A binder for this site on the VRR-NUC domain-containing protein from Sphingomonadaceae must cover a largely hydrophobic surface that also carries arginines and a lysine. Small alanines lie among bulky leucines and aromatic rings, so the problem is to fit nonpolar side chains to uneven ground while accommodating the charges.

The target sequence is: MTHGELVNKLLLAVTPFGLAWPNATGCAKVEGRMLRYGLPGSADILACVGGRMIGIEAKVGRDAWRPKQRAFADALTRAGGTYILARSTDGTGDDAVTATLEAIHGC

The starting design, an 84-residue helical minibinder, is: MSEEEKAEIEFLAAMLVAQAKIIGAYQKRASKEEIEKLTKLRNNTKKRAEEILKASGGDKEIEEMLKFHIEESDNLMKKIKENS

Co-folded model of the target and the binder:
Amino acid sequence: MTHGELVNKLLLAVTPFGLAWPNATGCAKVEGRMLRYGLPGSADILACVGGRMIGIEAKVGRDAWRPKQRAFADALTRAGGTYILARSTDGTGDDAVTATLEAIHGC
Amino acid sequence: MSEEEKAEIEFLAAMLVAQAKIIGAYQKRASKEEIEKLTKLRNNTKKRAEEILKASGGDKEIEEMLKFHIEESDNLMKKIKENS
């Protein structure tokens, strides 16, 4: 599966429990204005569940952590939020979804 | 990697957490006093970000990003109040 397919699967799995949205990075605005507000290393998905800020990073296969992703994860945790690395290695994303929901409920 | 970039990441994370707490408080119908306390903490975080941007003469991209997140947070707060 693609990274984007995993992100969409995770979004669908999380939305019953709170407010969740894709964290747009590197996108161009349509009204002739280029706005790049991609937070370096920020999570692919942001969610608010029971008053808790949750960042979810989607990884497919052997995708590696990058230094800015670690910096955001540390900053989010230090601020009182929860950072989740949702890796799928089986091509379905079911493993990533299961781990993500367990992490959310274990908060 | 710069200390400035680290500080800006820390601030954005703090703003996201503060926003989530306010959203959660509205959703559980927390007291007006609790919501006002959380809103004050969020506004202090916003004020510190604005002071950092003003003092640093920082990267325009990071400045635009912070402004966008502040605007999105304000818009979300407005929608939440309209639904409560």

No experiment stands behind these structures or outcomes; all are computed predictions.

Initially, the binder's first helix lies along the hydrophobic surface, and its third helix meets target Leu35, Tyr37 and Leu39. Each variant is made from the best design so far, called the working design, and its mutations are kept only if it does better.

The first variant is Ile23Trp + Gly24Thr + Met65Leu. Binder Ile23 rests against target Cys48, Gly24 grazes target Gly51, and Met65 meets target Leu39. Computationally, this binder compares very unfavorably with the starting design. No reliable bound arrangement emerges. Added bulk at positions 23 and 24 may crowd the interface, but the three effects cannot be separated.

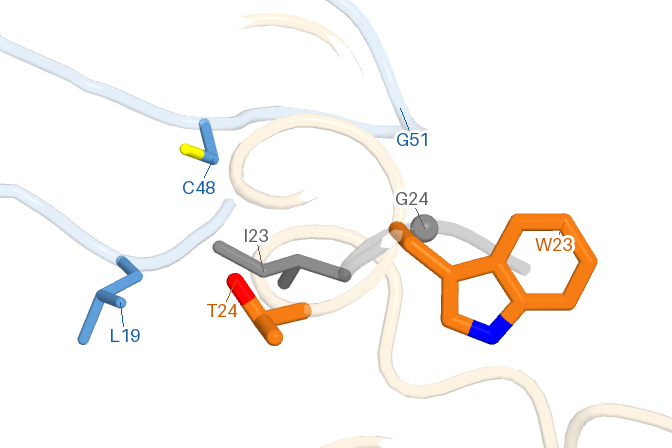
Ile23Trp + Gly24Thr is overlaid on the earlier pose near target Leu19, Cys48 and Gly51, with old side chains gray, new ones orange and target residues blue. Dashes in these pictures mark polar contacts in a single prediction; the description keeps to bonds found in a majority of the models.

Leu12Ile alters a first-helix residue that lies against target Leu39. Swapped into the working design, it severely impairs predicted binding, and the binder's placement becomes uncertain. These isomers are similarly hydrophobic, so shape is the likely cause: isoleucine branches next to the backbone, which restricts how it can pack from a helix.

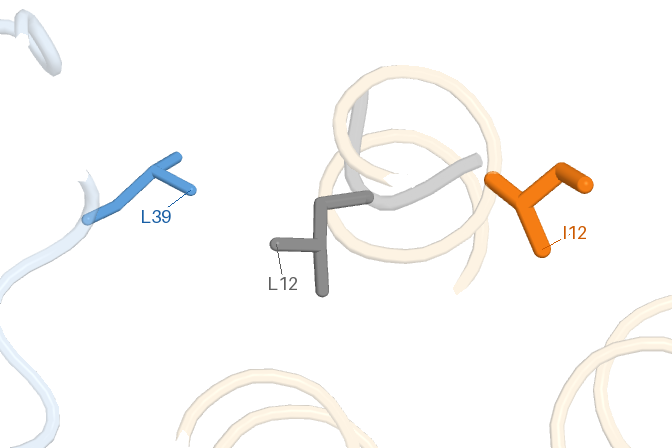
Leu12Ile is overlaid on the earlier pose beside target Leu39.

Glu10Lys + Glu61Leu replaces two acidic residues. Binder Glu10 forms a salt bridge with target Arg78, while Glu61 only brushes target Arg36. With both mutations, predicted affinity falls sharply, and no dependable complex results. Lysine would put a positive charge beside the arginine, a plausible penalty, although Glu61Leu may contribute.

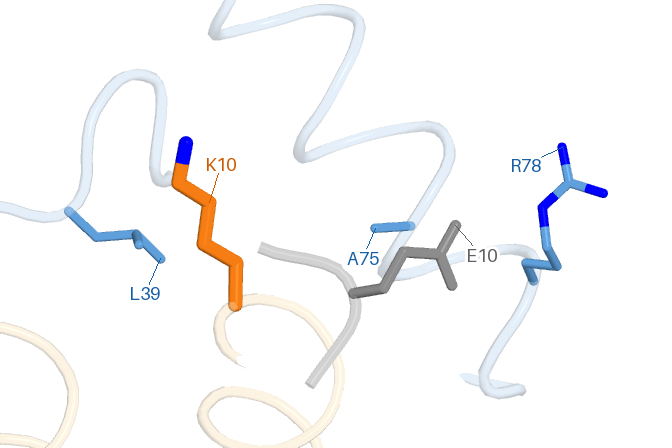
Glu10Lys is overlaid on the earlier pose near target Leu39, Ala75 and Arg78.

Leu12Phe + Ile22Leu changes the leucine on target Leu39 and an isoleucine with no persistent target contact. When the pair is introduced, modelled binding improves. Binder Phe12 reaches both Leu39 and Phe72 of the target, while binder Leu22 stays off the interface. Elsewhere, binder Glu8 gains contact with target Leu39 and Met65 with target Arg36, while Ile9 loses target Phe72. The broad ring probably covers this nonpolar patch better, though its effect is not isolated. Both mutations enter the working design.

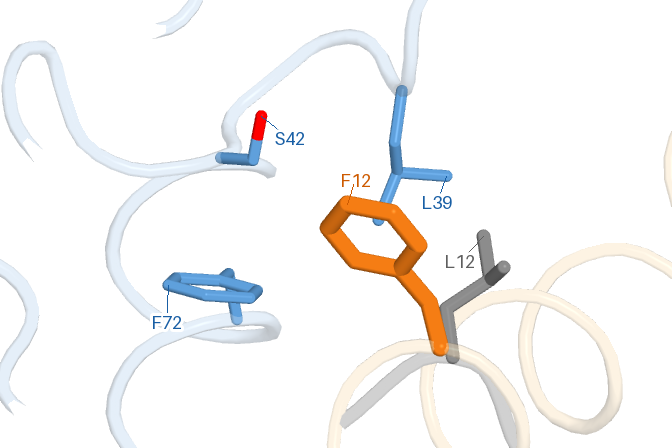
Leu12Phe is shown with target Leu39, Ser42 and Phe72.

Ala14Ile enlarges a first-helix residue that just reaches target Ala79. After this mutation, the binder is expected to show a large loss in affinity. It can no longer be placed with confidence. A small side chain that favors helices may suit this edge of the interface better than a branched one.

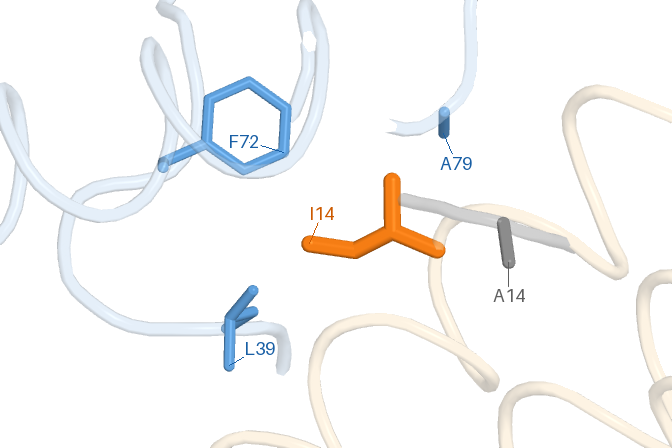
Ala14Ile is overlaid on the earlier pose near target Leu39, Phe72 and Ala79.

In Val17Phe + Gly24Leu, the original valine sits against target Met53 and Ala79, and the glycine skims target Cys48 and Gly51. In computed binding, the variant compares very poorly with the working design. It has no well-defined docking position, perhaps because one or both larger side chains hold the helix off the surface.

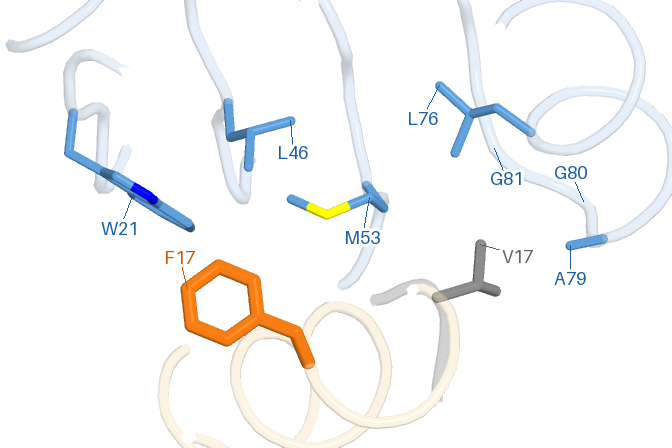
Val17Phe is overlaid on the earlier pose among target residues including Trp21, Met53 and Ala79.

Phe12Gln removes the ring that touches target Leu39 and Phe72. The swap greatly weakens predicted binding and leaves the bound geometry unresolved. A polar amide is probably a poor partner for these side chains, which cannot replace its hydrogen bonds to water.

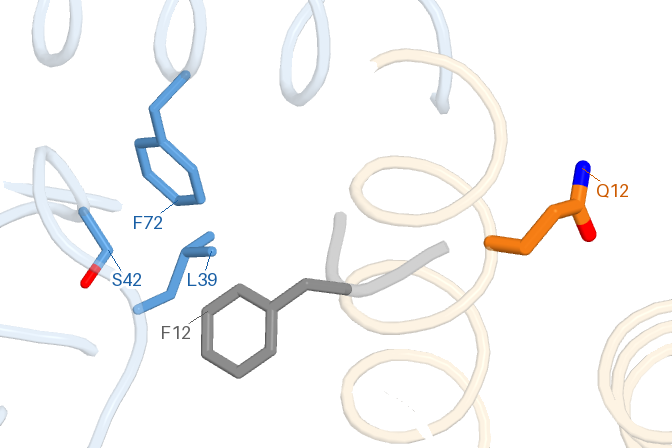
Phe12Gln is overlaid on the earlier pose near target Leu39, Ser42 and Phe72.

Leu41Glu puts a charge on the second helix, at a position with no lasting target contact. With this mutation, predicted affinity roughly holds. Glu41 also stays clear of the target, which may explain the tolerance. Binder Ala20 picks up target Arg52 and Met65 picks up target Leu39, without evident benefit, and the mutation is not kept.

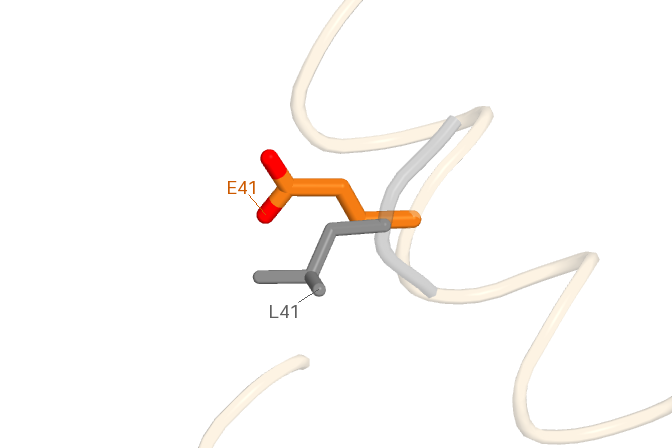
Leu41Glu is shown with no target residue close enough to draw.

Ala14Ile + Ala49Leu replaces the alanine bordering target Ala79 and a second-helix alanine outside the interface. When both are introduced, modelled binding declines steeply, with no trustworthy placement. Ala14Ile did the same alone, so little can be inferred about Ala49Leu.

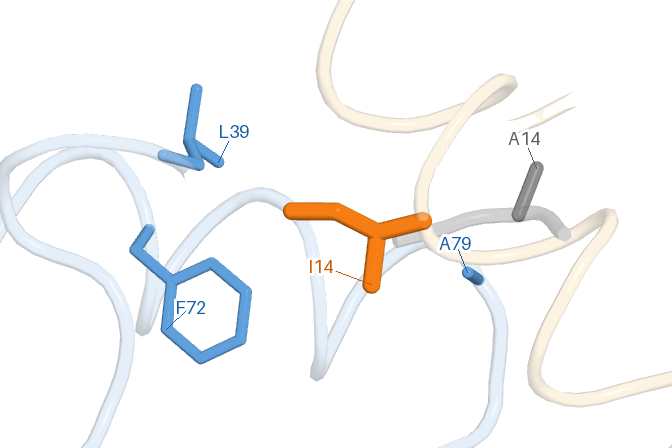
Ala14Ile is superimposed on the earlier pose beside target Leu39, Phe72 and Ala79.

Arg48Lys exchanges positive side chains at a second-helix position that does not regularly touch the target. After the exchange, the binder shows a predicted gain in affinity. Lys48 makes no stable contact either, but binder Leu76 now meets target Leu19. An indirect adjustment of the helices is possible, though the contacts do not establish a cause. Lys48 is carried forward.

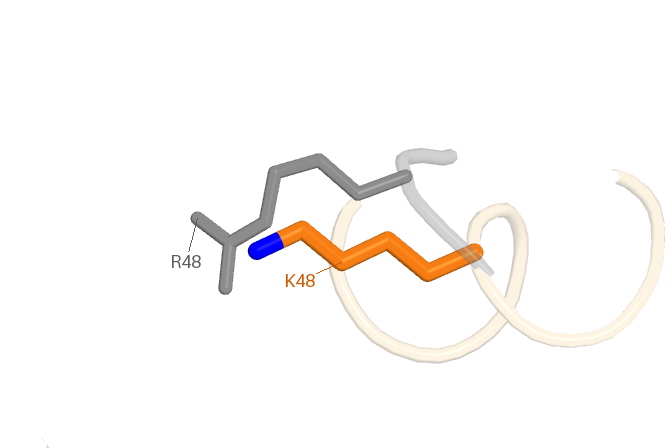
Arg48Lys is shown with no target residue nearby.

Ala14Ile + Leu38Ile + Leu41Glu changes the alanine beside target Ala79 and two second-helix leucines that lack regular target contacts. Computationally, this binder compares unfavorably with the working design. Here a bound arrangement persists, with Ile14 still only grazing target Ala79 and the other two off the interface. Isoleucine can therefore be accommodated, but its bulk apparently adds no useful packing.

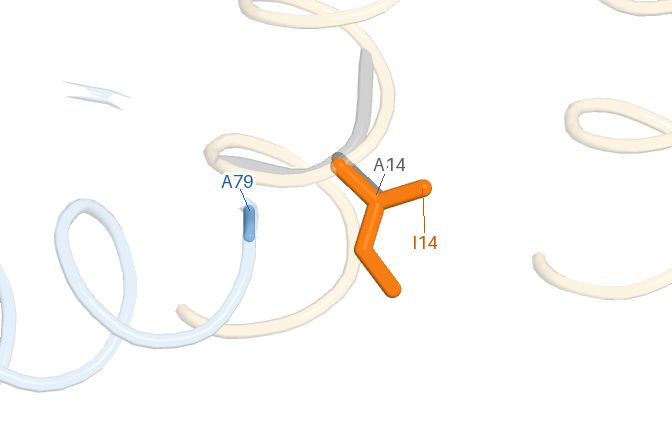
Ala14Ile is shown beside target Ala79.

Glu8Gln neutralizes a first-helix residue that, in the current working design, has no consistent target contact. Swapped in, it strongly impairs predicted binding. Gln8 has none either, and binder Met65 gains target Leu39, so the contacts do not explain the loss. Weaker long-range attraction to the site's positive charges is one possibility.

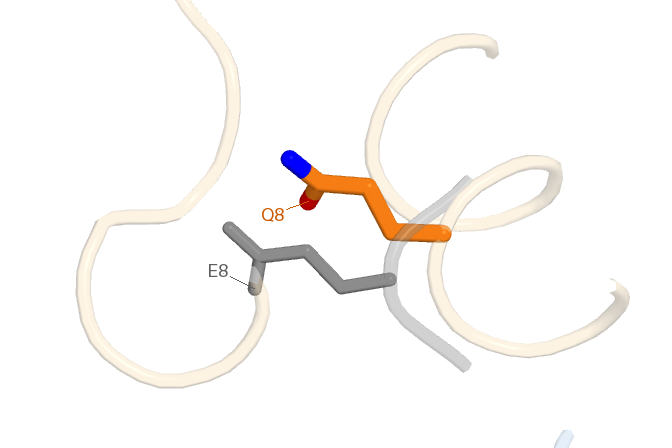
Glu8Gln is shown with no target residue in drawing range.

Glu4Leu + Ala25Glu + Leu41Glu alters three binder residues without sustained target contacts. With these in place, predicted affinity drops a long way, and no convincing complex is found. Leu41Glu was about neutral earlier, which points toward the other mutations or the combination, but the contacts offer no mechanism.

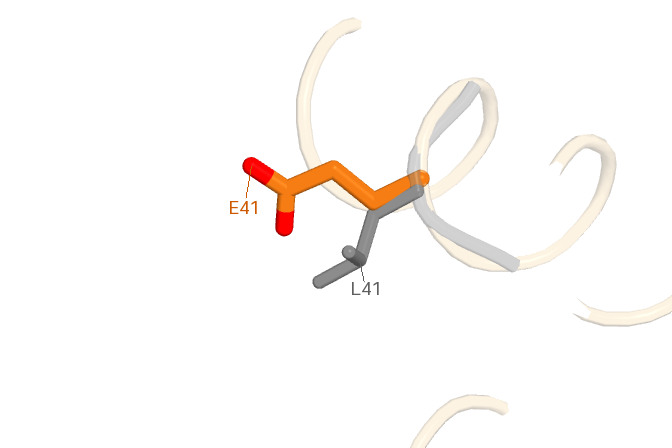
Leu41Glu is overlaid on the earlier pose, with no target residue nearby.

Ala14Ile is next tried alone in the design carrying Lys48, where the alanine still lightly touches target Ala79. When it is introduced, computed binding declines sharply, and the binder's position is again uncertain. The repetition supports a preference for alanine over isoleucine here.

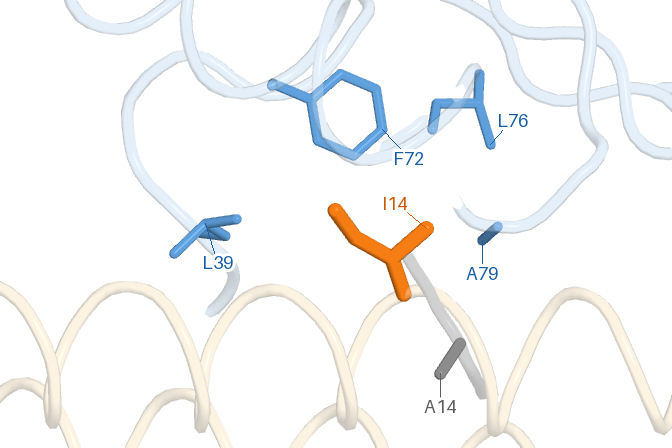
Ala14Ile is overlaid on the earlier pose near target Leu39, Phe72, Leu76 and Ala79.

Glu4Leu + Ala7Leu + His69Phe makes three binder positions more hydrophobic. None now touches the target consistently, although His69 lay against target Tyr37 at the start. After these mutations, the binder is expected to gain affinity. The new side chains also make no lasting target contact, but binder Glu61 settles against target Arg36. Better packing within the binder might be responsible, and no single mutation can be credited. All three are kept.

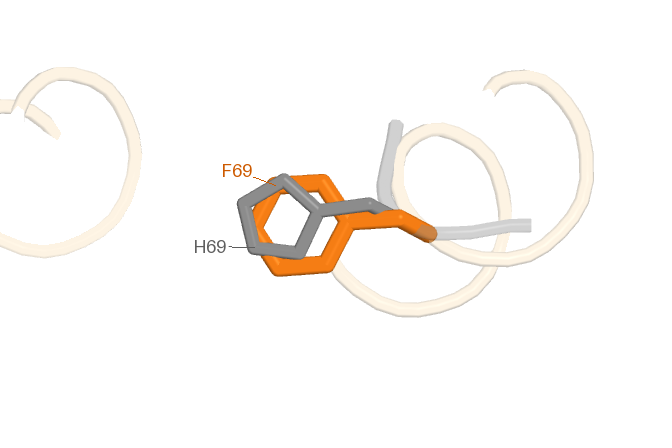
His69Phe is shown with no target residue close enough to draw.

Glu10Phe + Phe12Ile replaces the glutamate paired with target Arg78 and the ring resting on target Leu39. Computationally, this binder compares very unfavorably with the working design and has no reliable bound position. Losing the salt bridge and branching at position 12 could each be costly, in line with earlier variants.

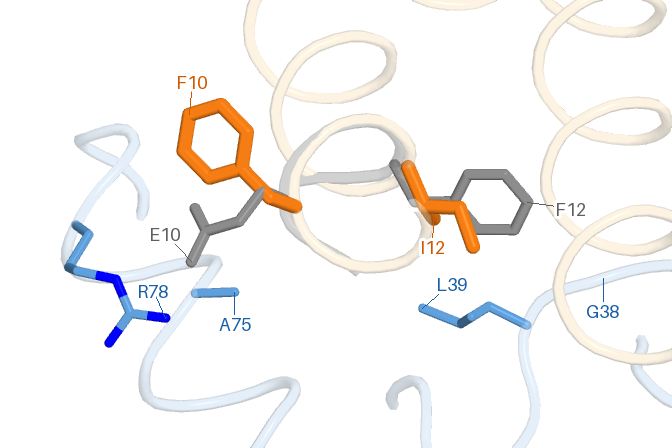
Glu10Phe + Phe12Ile is overlaid on the earlier pose near target Gly38, Leu39, Ala75 and Arg78.

The best design overall carries Glu4Leu + Ala7Leu + Leu12Phe + Ile22Leu + Arg48Lys + His69Phe. It is predicted to bind far better than the starting design, with a confidently modelled interface.

Its sequence is: MSELEKLEIEFFAAMLVAQAKLIGAYQKRASKEEIEKLTKLRNNTKKKAEEILKASGGDKEIEEMLKFFIEESDNLMKKIKENS

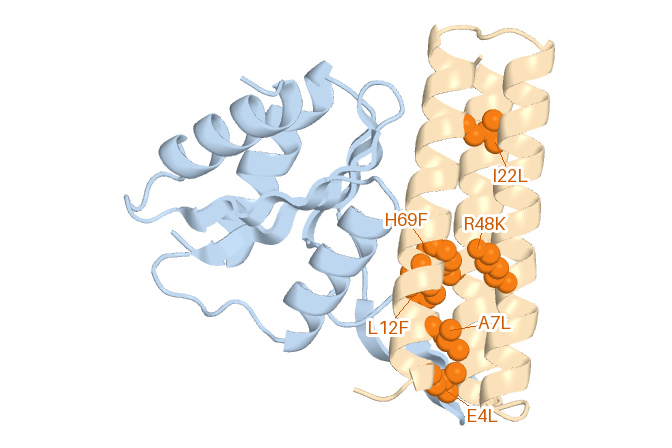
The final complex is shown with the target pale blue, the binder pale orange and side chains that differ from the start as orange spheres.

The predictions favor a first helix with a closely fitted nonpolar face. Binder Ile9 and Phe12 cover target Leu39, and Leu16 lies against target Leu46, Met53 and Phe72. Compact Ala13, Val17 and Ala20 fit over target Ala75, Ala79, Met53 and Cys48, with binder Ile23 also on that cysteine. From the third helix, Glu61 and Met65 meet target Arg36, Phe68 meets target Tyr37, and Leu76 meets target Leu19. Acidic side chains complement the site's charges, Glu10 pairing with target Arg78 and Glu64 with target Arg33. Several of these roles rest on the modelled structure alone, because the positions were never varied.

Within the binder, the predictions favor phenylalanine at 12, alanine at 14 and glutamate at 8, and disfavor isoleucine at 12 or 14 and glutamine at 8 or 12. Less directly, the combined variants argue against replacing Glu10 or adding bulk at 17, 23 and 24. Positions outside the interface also deserve testing, since even the conservative Arg48Lys improves predicted binding.